# Supplementary Note: Mutations in a Nanobody Facing an XRE Family Transcriptional Regulator

## Target and site

The target is a bacterial XRE family transcriptional regulator, and the sequence shown may be only one domain of it. Proteins of this family typically bind DNA through a helix-turn-helix fold.

Target sequence: MATFGEFLRSERDKKGLNQSDFGQEVGVIMTDLSKIENGRKKFPYSNFQKLAVFLNKDIEKLKNLYVADILVEEAHKYNCSDSVFSVAESQSKYLRNKNVKQGELEL

The binder is a nanobody, a single-domain antibody with three variable loops (CDR1 to CDR3) on a conserved framework. Residues of both chains are numbered sequentially, not by an antibody scheme.

Starting nanobody sequence: QVQLQESGGGLVQPGGSLRLSCAASGFTVSSYSMRWYRQAPGEEREFVAFIFRKGGITNYADSVKGRFTISRDNGKNTLYLQMNSLKPEDTAVYFCVALLPGATLSWGQGTQVTVSS

Predicted structure:
């Protein structure tokens, strides 16, 4: 599995595009795209729809890759073991089940 | 108003060839990246071919590489898909798509391709 920046570089290489042309399509200037691909800057979330359309990728899968970088960064910042991600998964499932029951009542 | 009209579909034997056309109006085909998609009955739309707005850069789904070629004719404002060595698995409705500013996709109506022995 690659970082989000590495994923973008791979998709750009598959299309045969340089950073300037790819950046124009997804709304990011060339120097910013270089930093994003190398993990030094975050891709602007406001441009996520442009990215998904241009890459012809499921926006939910792109969001998961994007947010995964952020989660790993936070976990490393606090020196968590990788078990933190199992805890997060359980918490997410708990909250989804709670919200589904509440949503059904709001009909 | 942007409009895309596909044509050139039909019934063809396995191993045969067809050339699909996509006539564009309301924009110049060389100004935007364009794609071909296809949809078989009961299936989701599937990417087929892409042409970047400049430089002649193209890419293809693995299932069609070496058999299909995407191209443009600037004089006719038309996008093409040359389909060679057709297989029954290529049977689908084929759609022309323009990637417009603002993450907007403009879709054609589709043209049916049937590959049957």
């Amino acid at each position: 599995m690659a970082t989000f920046g590495e994923f973008l570089r791979s998709e750009r290489d598959k299309k045969g595009l340089n950073q300037s042309d790819f950046g124009q399509e997804v709304g990011v200037i060339m120097t910013d795209l270089s930093k994003i691909e190398n993990g030094r800057k975050k891709f602007p979330y406001s441009n996520f729809q442009k990215l998904a359309v241009f890459l012809n990728k499921d926006i939910e899968k792109l969001k998961n890759l994007y947010v995964a970088d952020i989660l790993v960064e936070e976990a490393h910042k606090y020196n968590c073991s990788d078990s933190v991600f199992s805890v997060a998964e359980s918490q997410s499932k708990y909250l989804r089940n709670k919200n589904v029951k509440q949503g059904e009542l709001e009909l | 108003q942007v409009q895309l009209q596909e044509s050139g579909g039909g019934l063809v034997q396995p191993g045969g060839s067809l050339r699909l056309s996509c006539a564009a109006s309301g924009f110049t085909v060389s100004s935007y990246s364009m794609r071909w998609y296809r949809q078989a009955p009961g299936e989701e739309r599937e990417f087929v071919a892409f042409i970047f707005r400049k430089g002649g850069i193209t890419n293809y789904a693995d299932s069609v590489k070496g058999r299909f070629t995407i191209s443009r004719d600037n004089g006719k404002n038309t996008l093409y898909l040359q389909m060679n060595s057709l297989k029954p698995e290529d049977t689908a409705v084929y759609f022309c798509v323009a990637l417009l500013p603002g993450a907007t996709l403009s879709w054609g109506q589709g043209t049916q391709v049937t590959v049957s022995s």

Everything said here about structure and binding comes from computation, not from laboratory measurement.

In the starting model, the nanobody covers a mixed surface. Target residues D21, Q24 and E25 form a polar, largely acidic patch on a helix, with L17 nearby. V53 and F54 form a greasy patch, bordered by K50 and N56. Binder residues R53 and K54 (CDR2) face the acids, F50 and F52 (CDR2) and L99 (CDR3) reach F54, and A103 and L105 (CDR3) lie by V53. Each design below is compared with the running best, which at first is this starting nanobody.

## R53S + K54I + N59V

This design changes three CDR2 residues. It is a far poorer predicted binder, so the starting nanobody remains the running best. R53 hydrogen-bonds to target Q24 and forms a salt bridge with E25, K54 pairs with D21, and N59 lies near K14 and K15. The model finds no settled pose for the variant. Losing two positive charges opposite acidic residues is a likely contributor, though the three mutations are not separated.

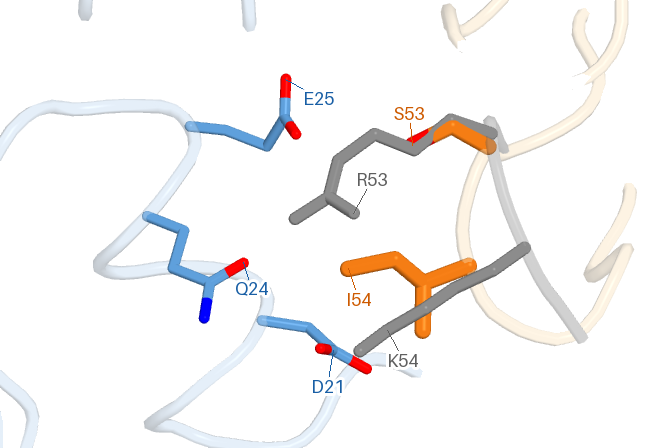
R53S and K54I near target residues D21, Q24 and E25, with the variant laid onto the earlier pose; old side chains are gray, new ones orange and target residues blue. Dashes in these pictures mark polar contacts in a single prediction; the text counts only contacts that most of the models share.

## F52H + A103Y + L105I

One CDR2 and two CDR3 residues change here. Predicted binding is far weaker, and none of the mutations is kept. F52 sits among target residues L17, D21, E25 and F54, while A103 touches Q49, K50 and V53, and L105 rests on V53. No reliable placement emerges for the replacements. Histidine is more polar than phenylalanine, which may suit the greasy part of this site less well, but the blame cannot be divided.

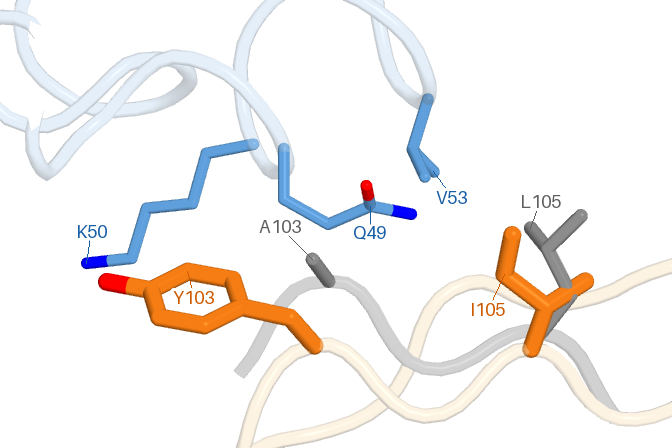
A103Y and L105I near target residues Q49, K50 and V53, with the variant laid onto the earlier pose.

## R53Y + I57F + L105K

This design puts aromatic rings at two CDR2 positions and a lysine in CDR3. By the model it is much less likely to bind, and the starting nanobody stays in place. R53 loses its charge opposite E25, I57 gives up a snug contact with G16 and L17, and L105 leaves V53. The new pose is too uncertain to read. A charged lysine is probably a poor substitute for leucine beside a valine, yet any of the three could be responsible.

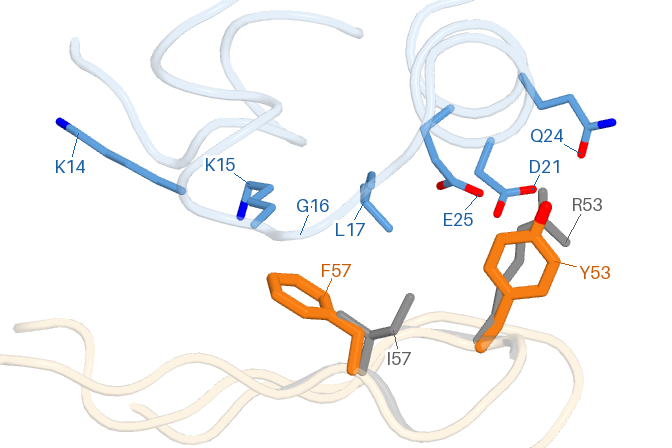
R53Y and I57F near target residues K14, K15, G16, L17, D21, Q24 and E25, with the variant laid onto the earlier pose.

## S33L + F50Y + L105I

The mutations fall one in each variable loop. The result is a far poorer predicted binder than the running best, which does not change. S33 (CDR1) only grazes target residues E25 and F54, F50 packs against F54, and L105 against V53. The variant's contacts cannot be assigned with any certainty. One plausible factor is the larger leucine at position 33, where serine has little space to fill, but the trio hides each individual effect.

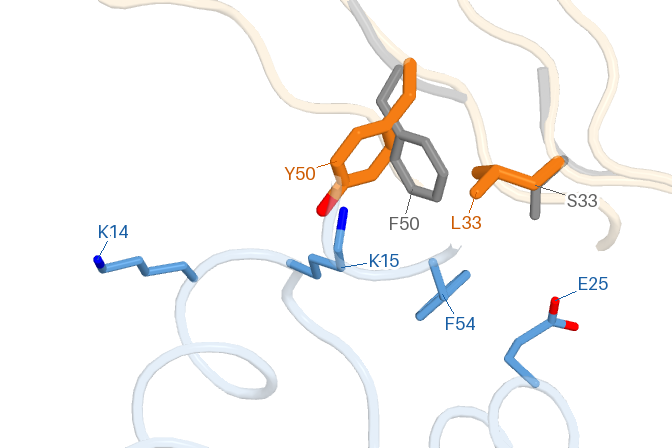
S33L and F50Y near target residues K14, K15, E25 and F54, with the variant laid onto the earlier pose.

## L99M

A single CDR3 leucine becomes methionine. Predicted binding is plainly weaker, and L99 is retained. L99 lies against target F54; the model offers no dependable view of what M99 does instead. Both side chains are greasy and similar in size, so the contacts do not really explain the loss.

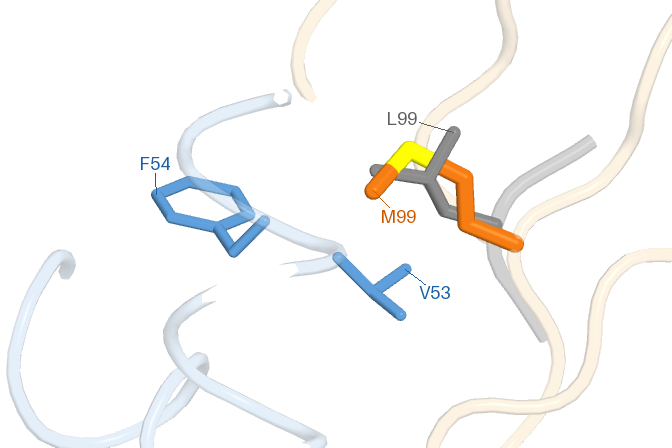
L99M near target residues V53 and F54.

## R35T + F52K + R53L

Here CDR1 loses an arginine, while CDR2 gains a lysine and loses an arginine. This design is much less likely to bind, by the model, and is set aside. R35 hydrogen-bonds to the backbone of target V53 and F54 and packs on N56, despite sitting near the like-charged K15. F52 fills the space between L17 and F54, and R53 holds E25. No clear pose replaces these contacts. Threonine is probably too short to do the work of R35, but all three positions matter to the starting interface.

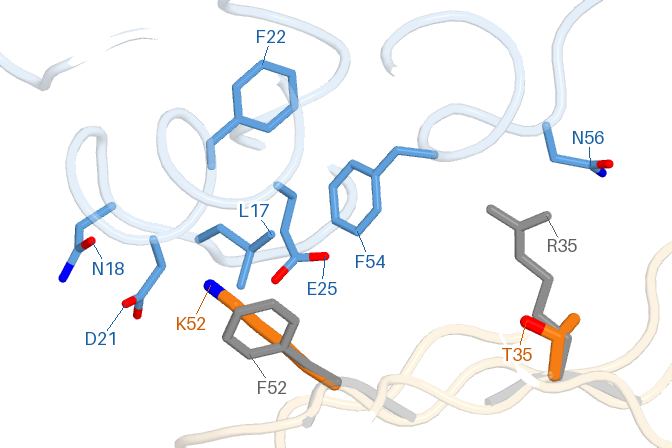
R35T and F52K near target residues L17, N18, D21, F22, E25, F54 and N56, with the variant laid onto the earlier pose.

## K54N + I57T + A103G

Two CDR2 side chains and one in CDR3 are replaced by smaller or more polar ones. Predicted binding drops by a large margin, and the starting nanobody remains the reference. K54 forms a salt bridge with target D21, I57 packs on G16 and L17, and A103 meets Q49, K50 and V53. The replacements settle into no trustworthy arrangement. Neutral asparagine cannot keep the charge pairing with D21, which may account for part of the loss.

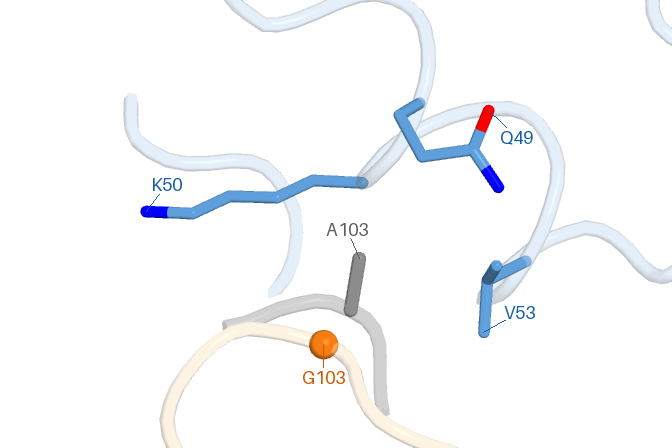
A103G near target residues Q49, K50 and V53, with the variant laid onto the earlier pose.

## Y32R + G56S + L100G

These mutations touch all three loops. The design is level with the running best in predicted binding, so nothing is carried forward. Neither the old residues nor the new ones make a steady contact with the target. That absence is a reasonable explanation for the flat result, although small opposing effects could also cancel.

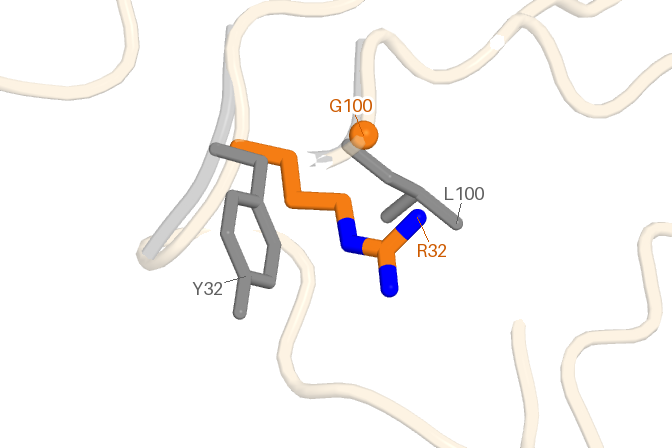
Y32R and L100G, with no target residue close enough to be drawn.

## S33Y + K54R + N59G

One CDR1 and two CDR2 residues change. The outcome is a far poorer predicted binder, and the original residues stay. S33 lies close to target E25 and F54, K54 pairs with D21, and N59 sits near K14 and K15. The modelled pose is again unsettled. K54R preserves the positive charge, so charge loss at that position is not the explanation; the bulk of tyrosine at position 33 is one candidate among the three.

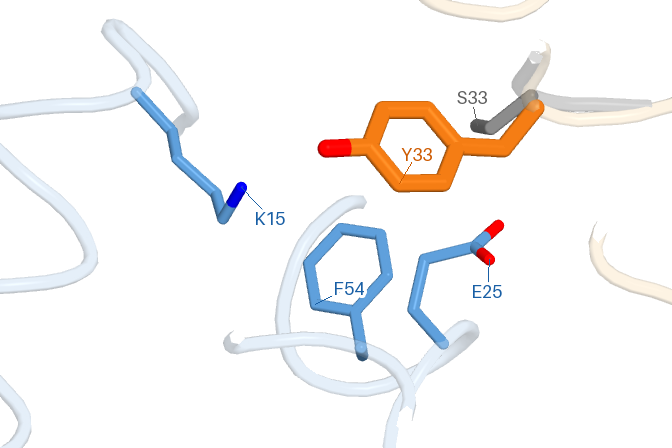
S33Y near target residues K15, E25 and F54, with the variant laid onto the earlier pose.

## F50L + F52W + L99S

Three hydrophobic residues, two in CDR2 and one in CDR3, are altered together. Predicted binding is far weaker, leaving the running best as it was. All three touch target F54, and F52 also reaches L17, D21 and E25. The model cannot place the new side chains convincingly. Small, polar serine probably offers F54 less greasy contact than leucine, but the larger tryptophan or the loss of the F50 ring could matter as much.

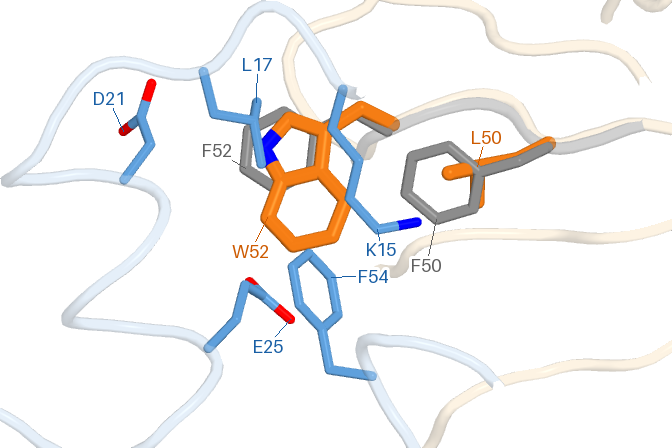
F50L and F52W near target residues K15, L17, D21, E25 and F54, with the variant laid onto the earlier pose.

## K54Y + L99F + A103G

This design exchanges a CDR2 lysine and two CDR3 residues. It is a much poorer predicted binder, and its mutations are dropped. K54 gives up its salt bridge with target D21, L99 its place on F54, and A103 its contacts with Q49, K50 and V53. What takes their place is unclear. Uncharged tyrosine cannot form the same salt bridge, a likely but unisolated part of the loss.

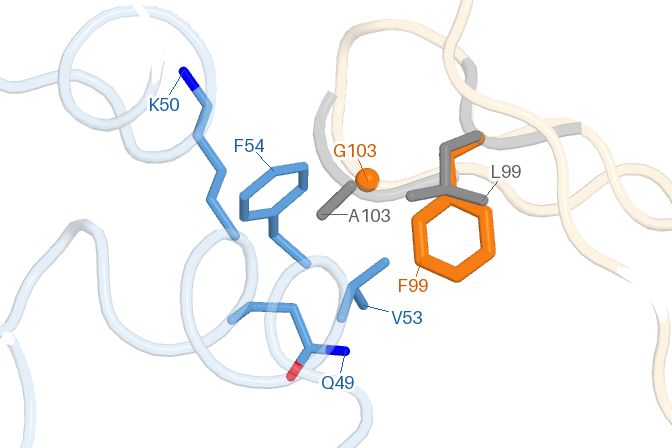
L99F and A103G near target residues Q49, K50, V53 and F54, with the variant laid onto the earlier pose.

## R35Y

Only the CDR1 arginine changes. On its own, this mutation makes predicted binding far weaker, so R35 stays. The arginine hydrogen-bonds to the backbone of target V53 and F54 and packs on N56. Tyrosine yields no well-defined pose. It has a quite different shape and fewer hydrogen-bonding groups, so it probably cannot reproduce that set of contacts.

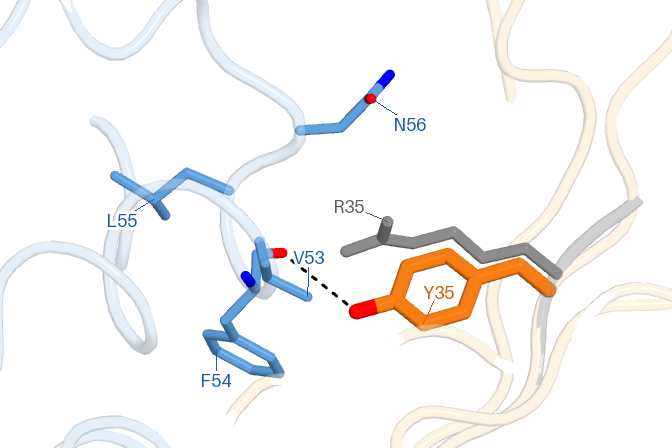
R35Y near target residues V53, F54, L55 and N56.

## F52Y

A single CDR2 phenylalanine gains a hydroxyl group. The design is far less likely to bind, by the model, and F52 is kept. Phenylalanine packs among target residues L17, D21, E25 and F54, whereas the tyrosine variant has no pose firm enough to interpret. The ring is still there, so the added polar group is the likely problem, perhaps because it suits the greasy contacts poorly.

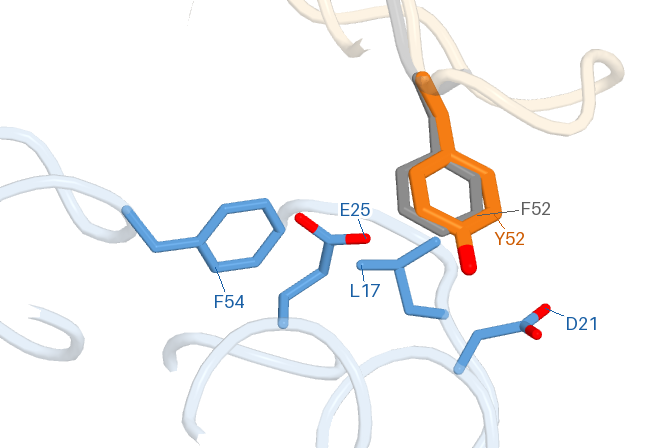
F52Y near target residues L17, D21, E25 and F54, with the variant laid onto the earlier pose.

## S30N + L99M + A103F

One CDR1 and two CDR3 residues change. Predicted binding is far stronger, and this design becomes the running best, carrying N30, M99 and F103 forward. The nanobody shifts on the target. F103 now packs on Q24, G27, V28 and I29, where A103 had met Q49, K50 and V53; M99 moves from F54 to K50. N30, like S30, makes no steady contact. Elsewhere, S33 gains a hydrogen bond to E25, and R35 and framework residue F47 pack on V53. R35 gives up its backbone hydrogen bonds but also its closeness to K15. The large aromatic F103 probably helps by covering more greasy surface, though the mutations are not tested apart.

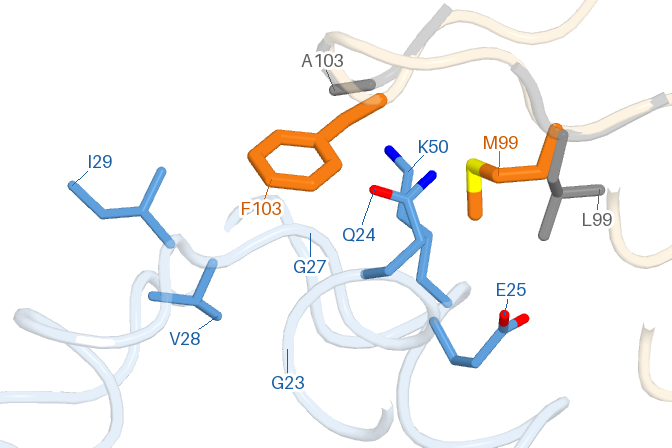
L99M and A103F near target residues G23, Q24, E25, G27, V28, I29 and K50, with the old binder laid onto the new pose.

## M99I

The new CDR3 methionine becomes isoleucine. This is a far poorer predicted binder than the running best, which keeps M99. Methionine packs on target K50, while isoleucine only brushes E25, and K54 no longer packs on D21. Isoleucine's shorter, branched side chain is probably less able to reach K50.

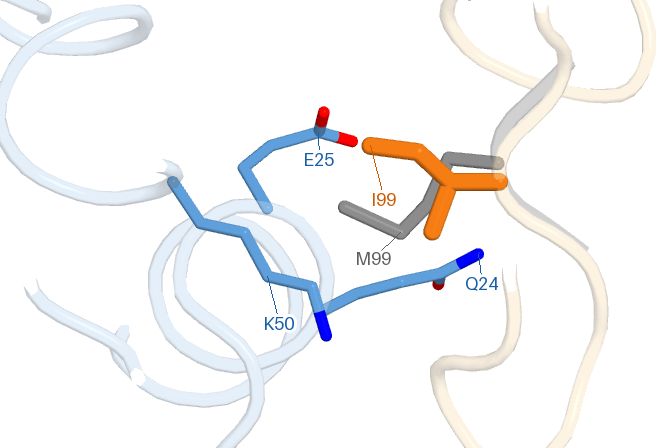
M99I near target residues Q24, E25 and K50.

## Y32L

A CDR1 tyrosine becomes leucine. The design is a better predicted binder, and L32 joins N30, M99 and F103 in the running best. Neither Y32 nor L32 touches the target steadily, so the contacts do not explain the gain.

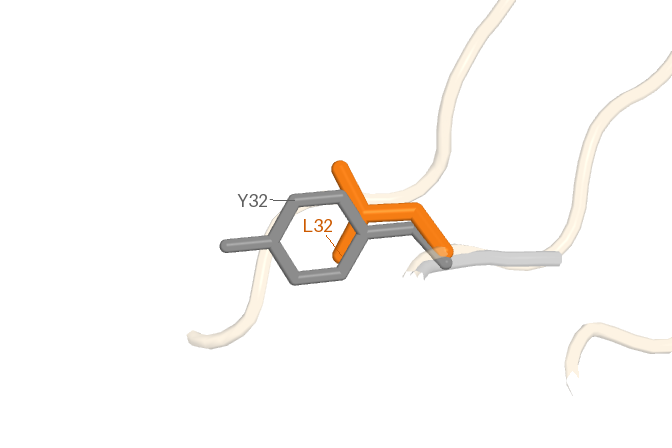
Y32L, with no target residue close enough to be drawn.

## The overall best design

The best design overall carries S30N, Y32L, L99M and A103F, and its predicted binding is far stronger than that of the starting nanobody.

Best nanobody sequence: QVQLQESGGGLVQPGGSLRLSCAASGFTVNSLSMRWYRQAPGEEREFVAFIFRKGGITNYADSVKGRFTISRDNGKNTLYLQMNSLKPEDTAVYFCVAMLPGFTLSWGQGTQVTVSS

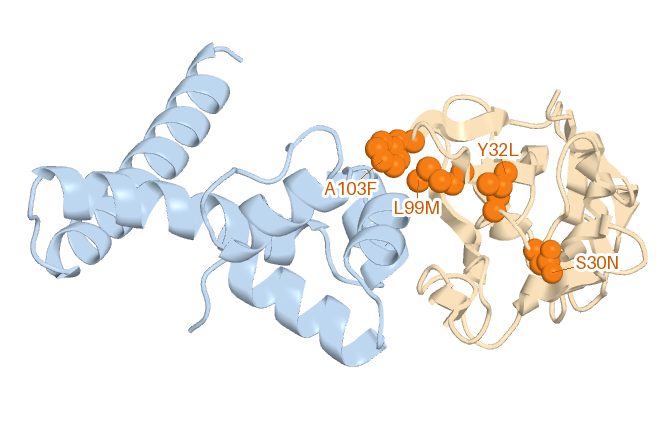
The whole complex, with the target in pale blue, the binder in pale orange and the side chains that differ from the start as orange spheres.

## What this target wants from a binder

The model holds this final interface with only moderate certainty, so these lessons describe what the predictions favor.

Opposite the acidic residues D21 and E25, they favor positive charge. R53 and K54 both form salt bridges there in the best design, and every design replacing either one fares far worse. Those replacements always came in company, and even K54R fell in a losing group, so charge alone may not be enough.

Between L17 and F54, they favor phenylalanine at position 52. F52Y fails alone, and histidine, lysine and tryptophan fail in combinations. F50 also packs on V53 and F54, and its replacements fare no better, though never tested singly.

At position 35, arginine is favored: tyrosine fails alone and threonine in a group. S33 is best left small, since leucine and tyrosine both appear in losing designs. N59, which hydrogen-bonds to the backbone of V53 and F54 in the best design, and I57, which packs on K15 and F54, also look worth keeping, with the same doubt about grouped mutations.

In CDR3, a large aromatic F103 suits the surface formed by Q24, G27, V28 and I29. Glycine and tyrosine there belong to losing designs, but those were built on the earlier pose. Position 99 depends on context: methionine is worse alone in the starting nanobody, yet part of the far stronger combination, where isoleucine then fails.

Positions away from the target, such as 32, tolerate change and can even improve the prediction. What to avoid is removing the positive charges facing the acids, adding polarity at F52, or judging a CDR3 mutation without regard to the pose around it.